The target is a DUF6285 domain-containing protein from Pseudomonadota.

Target sequence: MLGEPTAKQLVEATAGFLEKVAIPQLEGHAAFHARVAANVLAIVARELELGPAAADAEAERLAQLLGGDGPLDAQRRDLCARLTKGEMTLETPGLADHLLATAIDRVRIEQPNYGSFKRL

Starting minibinder sequence: GLTEKEQKLLEAGMEVLKSANEAYGPYGIYYTDDDIELTARTILLIAKRYGPKGLIADARKAARETDDEKLKKALEKLAEVLEMFA

Backbone model:
């Protein structure tokens, strides 16, 4: 199946059409919602590119923090439970670094120009 | 545990993400309950470690830029809580 567009390529092409062709020809309510849609497609494209590595890194850090392994969603739930119970806090070794690394990856995908996280 | 100011900040951060789910869920942007909690705790960490100034500016900018009234109000509330956090 060589030469078929990837999901990322399709999403980027559609976002480009919205941004460069459709939005300039729209006004008011339609232009606004088209711009929201284009931004969402740009986020999806970055998720397709960066998301798998970010998820793997998050899961690896969580495995070290929690002393186990498992699906990422189960490890996140375990972390939340320990935080709620007070079994972990921001003073727990490695937790602050983990939270910041996760936030940096999320910002790269969702809002790459977000100023506060550039200072991290 | 958390101080009263820290708890208020955590709750304000969580409310922003819940409001974002309502505003942008139809477009495919969705935060699970665990994502909401962990992100709000990261906001608290940033405020404690680096101070709230950058977060205030970002929250106010985001509030001006959103057209969803519930999300705008949540972002304005987060900025107010961050101002009192210092």
């Amino acid at each position: 199946m060589l030469g078929e567009p990837t999901a990322k390529q399709l999403v980027e092409a559609t976002a480009g059409f919205l941004e460069k062709v459709a939005i300039p020809q729209l006004e008011g309510h339609a232009a606004f919602h088209a711009r929201v849609a284009a931004n969402v497609l740009a986020i999806v494209a970055r998720e397709l590119e960066l998301g798998p590595a970010a998820a793997d890194a998050e899961a690896e850090r969580l495995a070290q923090l929690l002393g186990g392994d498992g699906p990422l969603d189960a490890q996140r739930r375990d972390l939340c439970a320990r935080l709620t119970k007070g079994e972990m806090t921001l003073e727990t070794p490695g937790l602050a670094d983990h939270l910041l690394a996760t936030a940096i990856d999320r910002v790269r995908i969702e809002q790459p120009n977000y100023g506060s996280f550039k200072r991290l | 545990g958390l101080t009263e100011k820290e708890q208020k900040l955590l709750e304000a951060g969580m409310e922003v993400l819940k409001s974002a789910n309502e505003a942008y869920g139809p477009y495919g942007i969705y935060y699970t309950d665990d994502d909401i909690e962990l992100t709000a705790r990261t906001i608290l960490l940033i405020a404690k470690r680096y101070g709230p100034k950058g977060l205030i500016a970002d929250a106010r900018k985001a509030a001006r830029e959103t057209d969803d009234e519930k999300l705008k109000k949540a972002l304005e509330k987060l900025a107010e809580v961050l101002e009192m956090f210092a």

Nothing was measured in the lab: every structure was computed, and every effect was judged from those predictions.

## Trial 1: Asp34→Thr and Tyr50→His

With Asp34→Thr and Tyr50→His, the design was a better predicted binder than the starting sequence. In the binder's second helix, Asp34 had lain against target Arg76, Arg77 and Cys80, forming a salt bridge with Arg77. Threonine kept all three neighbors and exchanged the salt bridge for a hydrogen bond to Arg76. Its hydroxyl and methyl groups may suit this partly polar, partly greasy spot.

Further along the helix, His50 gave up the tyrosine's contact with target Leu120, and binder Gly54 lost a backbone hydrogen bond to target Ser116. Neither mutation was tested alone, so the credit could not be divided. Both entered the baseline.

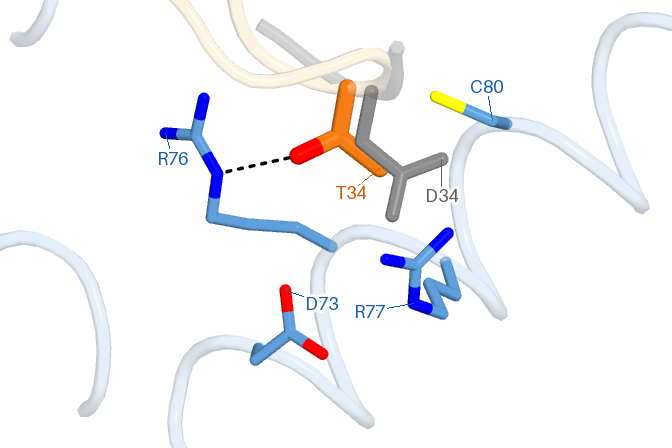
Asp34→Thr beside target Asp73, Arg76, Arg77 and Cys80, with the old side chain in gray, the new one in orange and the target's residues in blue. Only one of the repeated predictions is pictured each time, with dashes for its possible hydrogen bonds; only those that persist from model to model count as bonds in the text.

## Trial 2: Leu45→Ile and Leu55→Phe

The calculation disfavored Leu45→Ile with Leu55→Phe. Binder Leu45, in the second helix, had rested on target Leu90, Ala96 and Leu100, and isoleucine kept these and added Leu99. Phe55, in the third helix, only grazed target Tyr114. Elsewhere, binder Leu38 gained contact with target Leu99, while binder Tyr31 lost its hydrogen bond to target Glu110. That loss, or isoleucine's lower preference for helices, may have outweighed the extra packing. The baseline stayed as it was.

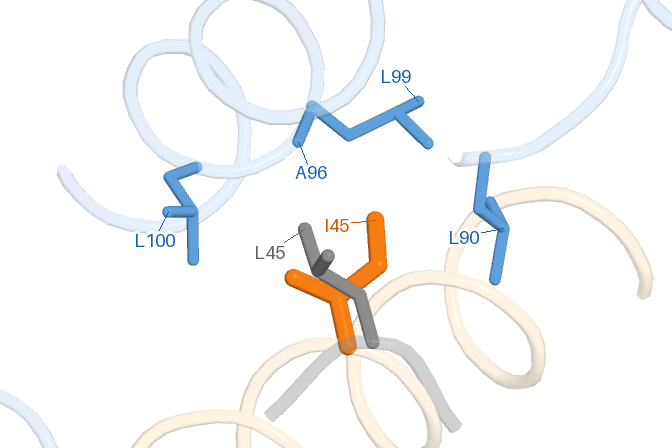
Leu45→Ile among target Leu90, Ala96, Leu99 and Leu100.

## Trial 3: Leu38→Ile and Leu55→Met

Combining Leu38→Ile with Leu55→Met gave a much poorer predicted binder, which could not be placed reliably on the target. Binder Leu38 had fitted against target Arg76, Leu79 and Cys80, whereas Leu55 had no stable contact. Isoleucine branches closer to the backbone than leucine and may have fitted that site badly, although Met55 could also have disturbed the binder's fold. Neither was kept.

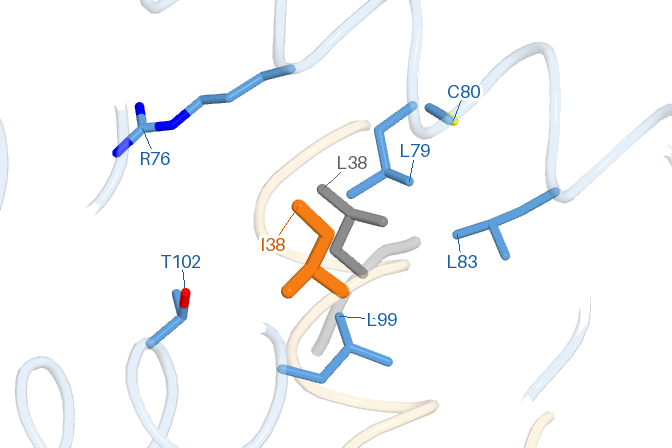
Leu38→Ile with nearby target residues, including Arg76, Leu79, Cys80 and Leu83.

## Trial 4: Leu45→Tyr

On its own, Leu45→Tyr was expected to reduce affinity. Tyrosine still touched target Leu90 and Ala96 but lost Leu100. Together with the isoleucine result, this suggested that the hydrophobic patch suits leucine's particular shape, which a rigid ring with a polar tip cannot copy. Leu45 remained.

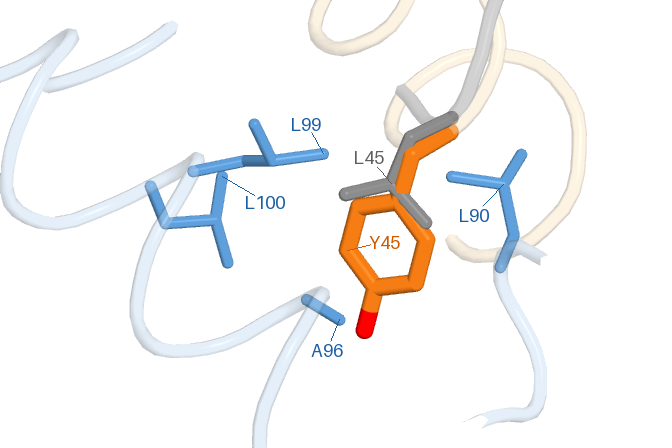
Leu45→Tyr next to target Leu90, Ala96, Leu99 and Leu100.

## Trial 5: Ile46→Thr and Asp58→Asn

The predicted effect of Ile46→Thr with Asp58→Asn was strongly negative. Binder Ile46 had packed against target Leu100, which the smaller, more polar threonine hardly reached. In the third helix, binder Asp58 had hydrogen-bonded to target Tyr114 and Ser116 and formed a salt bridge with Arg119. Asparagine, similar in shape but uncharged, retained only a faint contact with Tyr114. Either loss could have driven the result, and both mutations were discarded.

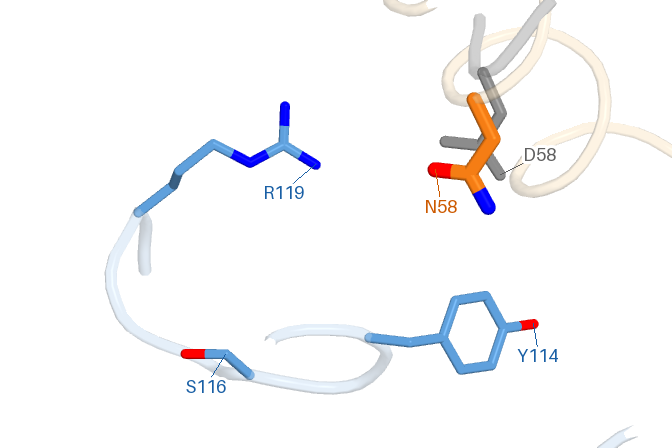
Asp58→Asn near target Tyr114, Ser116 and Arg119.

## Trial 6: Ile29→Asn and Thr34→Trp

Ile29→Asn together with Thr34→Trp was heavily disfavored by the calculation, and no dependable binding arrangement emerged. Ile29, in the loop after the binder's first helix, had covered target Val40, a nonpolar partner poorly suited to asparagine. Tryptophan brought a bulky ring to where the compact Thr34 had bonded to target Arg76, and may have crowded the site. The baseline was unchanged.

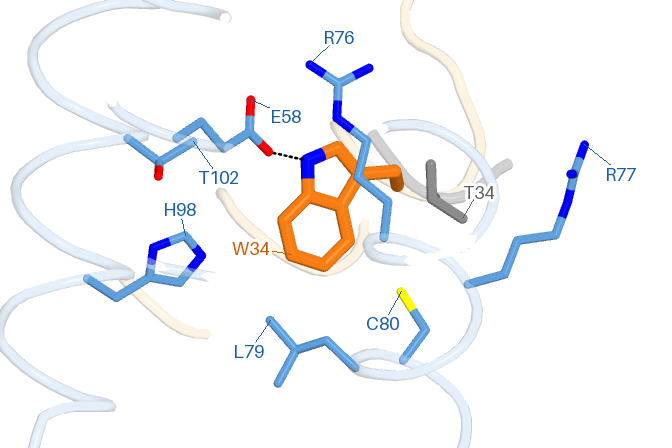
Thr34→Trp with surrounding target residues, including Arg76, Arg77, Leu79 and Cys80.

## Trial 7: Ile46→Trp

Ile46→Trp made a poorer predicted binder. The tryptophan kept the contact with target Leu100 and also reached Leu120, so the contacts alone did not explain the decline. A large ring may simply sit less comfortably here than a medium-sized aliphatic group. Ile46 was retained.

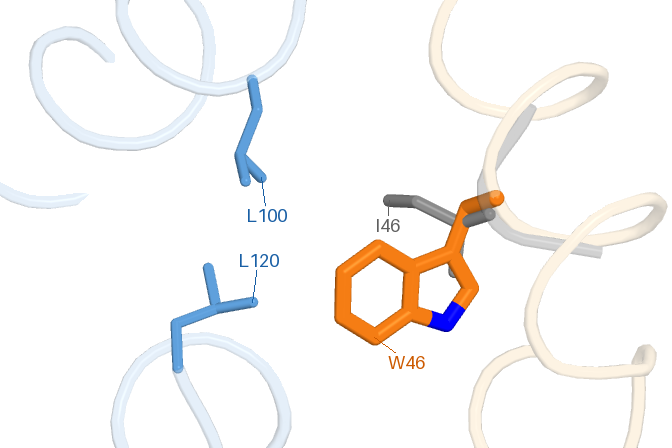
Ile46→Trp alongside target Leu100 and Leu120.

## Trial 8: Asp67→Lys and Leu75→Tyr

The pair Asp67→Lys and Leu75→Tyr was expected to enhance affinity. Asp67, in a binder loop, had touched target Phe32. Lysine, whose long hydrocarbon stem can lie against nonpolar groups, kept that contact and also packed against target Leu120, with a hydrogen bond joining their backbones. Position 75, in the binder's fourth helix, had no lasting target contact before or after.

Meanwhile, binder Tyr24 gained contact with target Phe117, and binder Asp58 lost its hydrogen bond to target Ser116. Lys67 offered the more visible explanation, but Tyr75 could have acted through the fold. Both were carried forward.

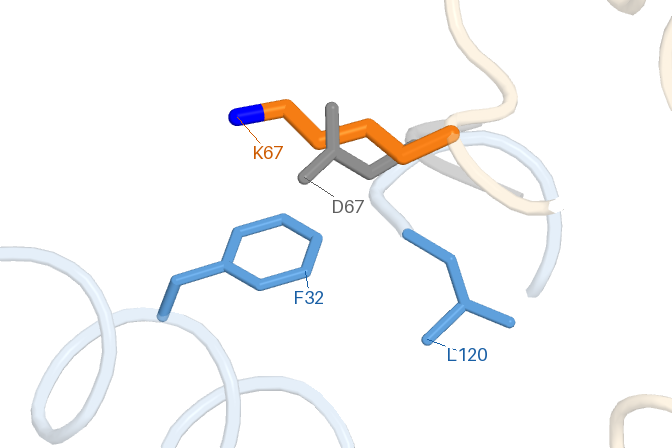
Asp67→Lys with target Phe32 and Leu120.

## Trial 9: Thr34→Ala and Glu37→Tyr

Predicted affinity fell sharply with Thr34→Ala and Glu37→Tyr. Binder Thr34 had held target Arg76, Arg77 and Cys80, and binder Glu37, one helical turn away, had also leaned on Cys80. The binder now docked differently, with neither new residue in steady contact. Alanine cannot form threonine's side-chain hydrogen bond, and tyrosine adds bulk, so either may have unsettled this end of the helix. Both were dropped.

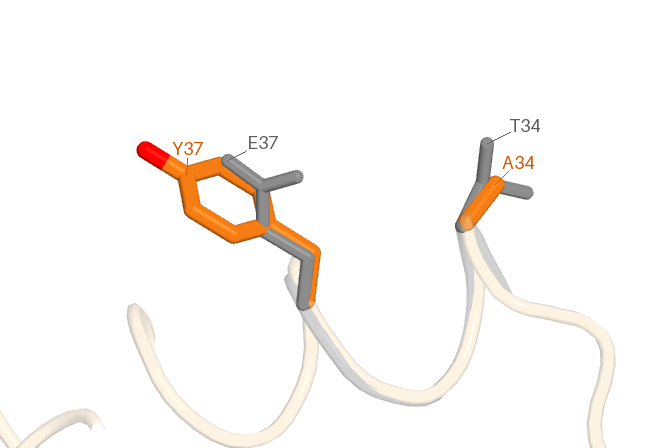
Thr34→Ala and Glu37→Tyr, with the old binder laid onto the new pose and no target residue close enough to draw.

## Trial 10: Tyr27→Trp and Arg41→Lys

Tyr27→Trp with Arg41→Lys had a large negative predicted effect. Tyr27, in the binder's first helix, had packed on target Val36 and Val40, while binder Arg41 had lain against target Leu83. The binder adopted another orientation, in which neither replacement held onto the target. Both swaps preserved chemical class, so size and shape may have mattered more than aromaticity or charge. Neither entered the baseline.

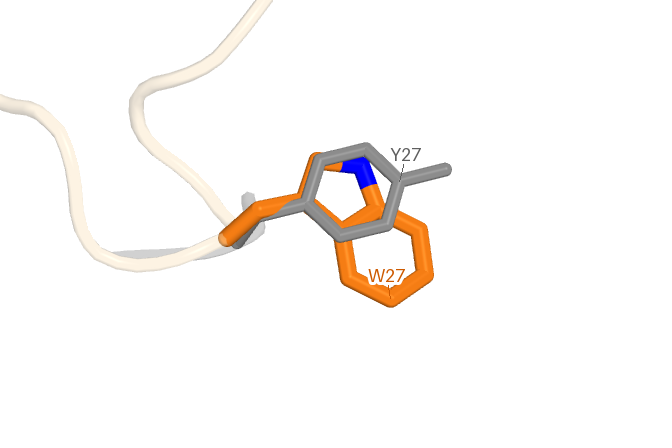
Tyr27→Trp, with the old binder laid onto the new pose and no target residue near enough to show.

## Trial 11: Lys48→Asn and Glu65→Gln

The calculation strongly disfavored Lys48→Asn with Glu65→Gln. Lys48, in the binder's second helix, had brushed target Leu90, and Glu65, in the third, had touched target Lys118. The binder settled in a different position, where Asn48 had no stable partner and Gln65 met target Glu27 and hydrogen-bonded to the backbone of Gly28. Each mutation removed a charge, but the modest original contacts did not account for so large an effect. The baseline stood.

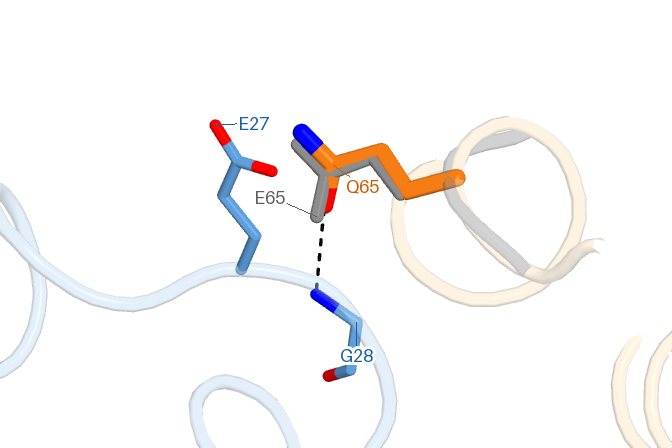
Glu65→Gln near target Glu27 and Gly28, with the old binder laid onto the new pose.

## Trial 12: Arg41→Thr and Ile46→Lys

A far poorer predicted binder resulted from Arg41→Thr and Ile46→Lys, and its placement on the target was uncertain. Threonine was probably too short to replace the arginine's contact with target Leu83. Lysine put a charge where isoleucine had met target Leu100, and burying an unpaired charge is generally costly. The two effects could not be separated, and neither mutation was kept.

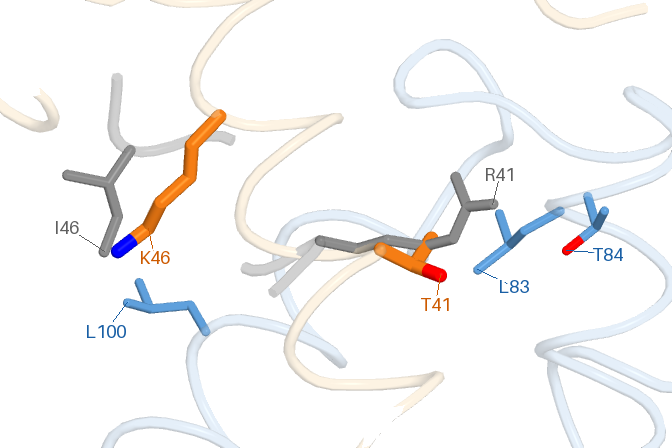
Arg41→Thr and Ile46→Lys with target Leu83, Thr84 and Leu100.

## Trial 13: Asp35→Thr and Lys67→Asp

Asp35→Thr combined with Lys67→Asp was expected to reduce affinity greatly, and it yielded no trustworthy complex. Asp35, in the binder's second helix, had formed salt bridges with target Arg76 and Arg106, which neutral threonine cannot make. The other mutation removed the lysine that had touched target Phe32 and Leu120. Because earlier designs had docked with Asp67, losing Asp35 was the likelier cause, though this was not isolated. Both were rejected.

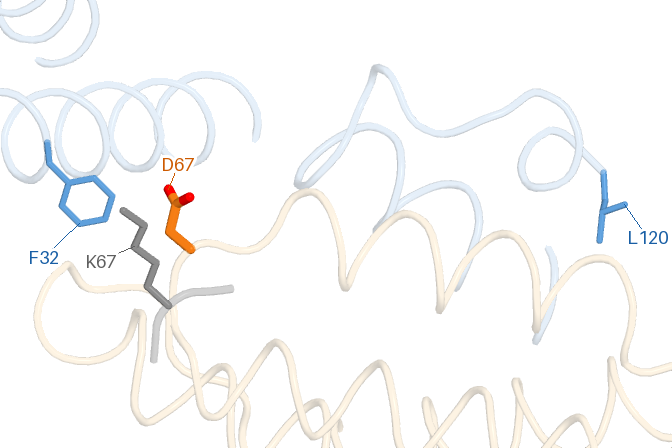
Lys67→Asp beside target Phe32 and Leu120.

## Trial 14: Arg41→Trp

The single mutation Arg41→Trp was favored by the calculation. Arginine had touched only target Leu83, whereas tryptophan reached both Leu83 and Leu90. Its broad ring probably covered these leucines better than a flexible, charged chain could.

The binder also shifted, and its Asp58 regained the hydrogen bond to target Ser116. Binder Tyr24 lost contact with target Phe117, binder Tyr31 its hydrogen bond to target Glu110, and binder Thr42 its packing on target Leu99. Despite these losses, Trp41 joined the baseline.

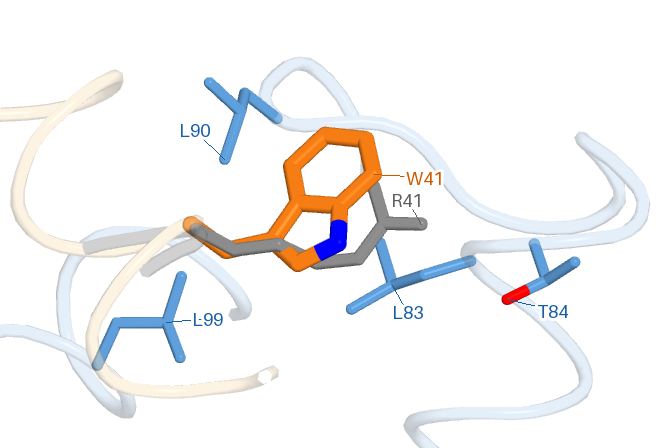
Arg41→Trp among target Leu83, Thr84, Leu90 and Leu99.

## Trial 15: Trp41→Ile

With Trp41→Ile, the predicted effect was strongly negative. Isoleucine kept target Leu90 but lost Leu83. Binder Thr34 also lost its hydrogen bond to target Arg76 and its contact with Arg77, although binder Asp58 gained a hydrogen bond to the backbone of target Ser116. Hydrophobicity alone was apparently not enough: position 41 seemed to need the reach to cover Leu83. Trp41 stayed.

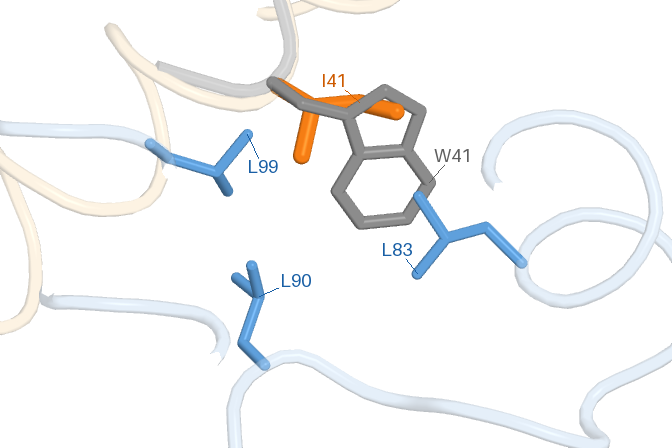
Trp41→Ile next to target Leu83, Leu90 and Leu99.

## Trial 16: Trp41→Glu and Thr42→Val

Trp41→Glu with Thr42→Val produced a much poorer predicted binder that had no reliable position on the target. Glutamate replaced the ring that had covered target Leu83 and Leu90 with a negative charge. Binder Thr42 had only skimmed target Leu99 and Ala103, and valine is nearly the same shape. Glu41 was therefore the more plausible cause, though it was not tested alone. Neither mutation was adopted.

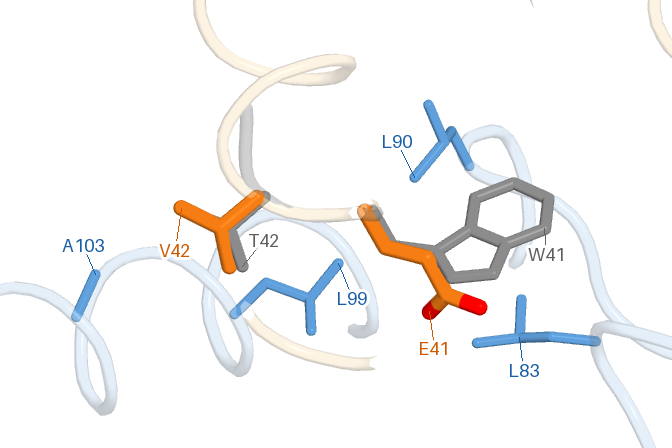
Trp41→Glu and Thr42→Val, with the variant laid onto the earlier design's pose, near target Leu83, Leu90, Leu99 and Ala103.

## The resulting design

The best design came from trial 14 and carried Asp34→Thr, Arg41→Trp, Tyr50→His, Asp67→Lys and Leu75→Tyr. It was a far better predicted binder than the starting sequence, and its interface was modelled with confidence.

Final sequence: GLTEKEQKLLEAGMEVLKSANEAYGPYGIYYTDTDIELTAWTILLIAKRHGPKGLIADARKAARETKDEKLKKAYEKLAEVLEMFA

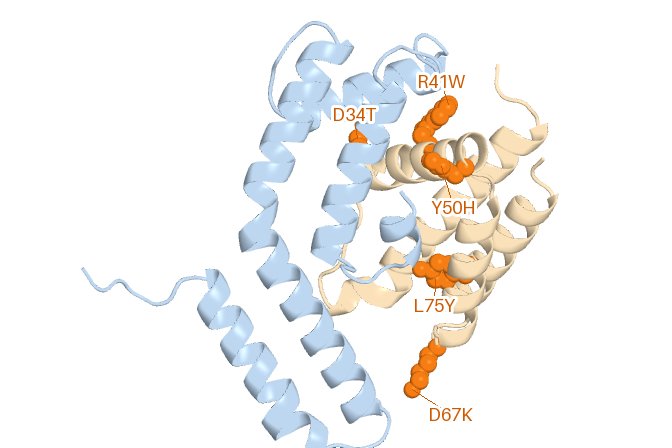
The whole final complex, with the target in pale blue, the binder in pale orange and the side chains that differ from the start as orange spheres.

## What this target wants from a binder

The predictions favored an interface built on the binder's second helix. At one end, they favored a small hydrogen-bonding residue, Thr34, and an acidic one, Asp35, facing target Arg76, with binder Glu37 against target Cys80. Further along, they favored closely fitting hydrophobic side chains: Leu38 on target Leu79 and Cys80, Trp41 across Leu83 and Leu90, Leu45 among Leu90, Ala96, Leu99 and Leu100, and Ile46 on Leu100 and Leu120. Binder Leu44 added cover for target Leu90.

Around this core, the preferred design placed Tyr27 against target His33 and Val36, Ile29 on target Val40 and Lys67 on target Phe32. Its acidic Asp58 engaged target Tyr114, Ser116 and Arg119.

The clearest things to avoid, each disfavored as a single mutation, were tyrosine at binder position 45, tryptophan at 46 and the shorter isoleucine in place of Trp41. Paired mutations argued more tentatively against neutralizing Asp35 or Asp58, putting polar residues at 29, 41 or 46, and replacing Thr34 with alanine or tryptophan. Added bulk was favored where a broad ring could span target Leu83 and Leu90, but touching more target residues did not by itself make a better predicted binder.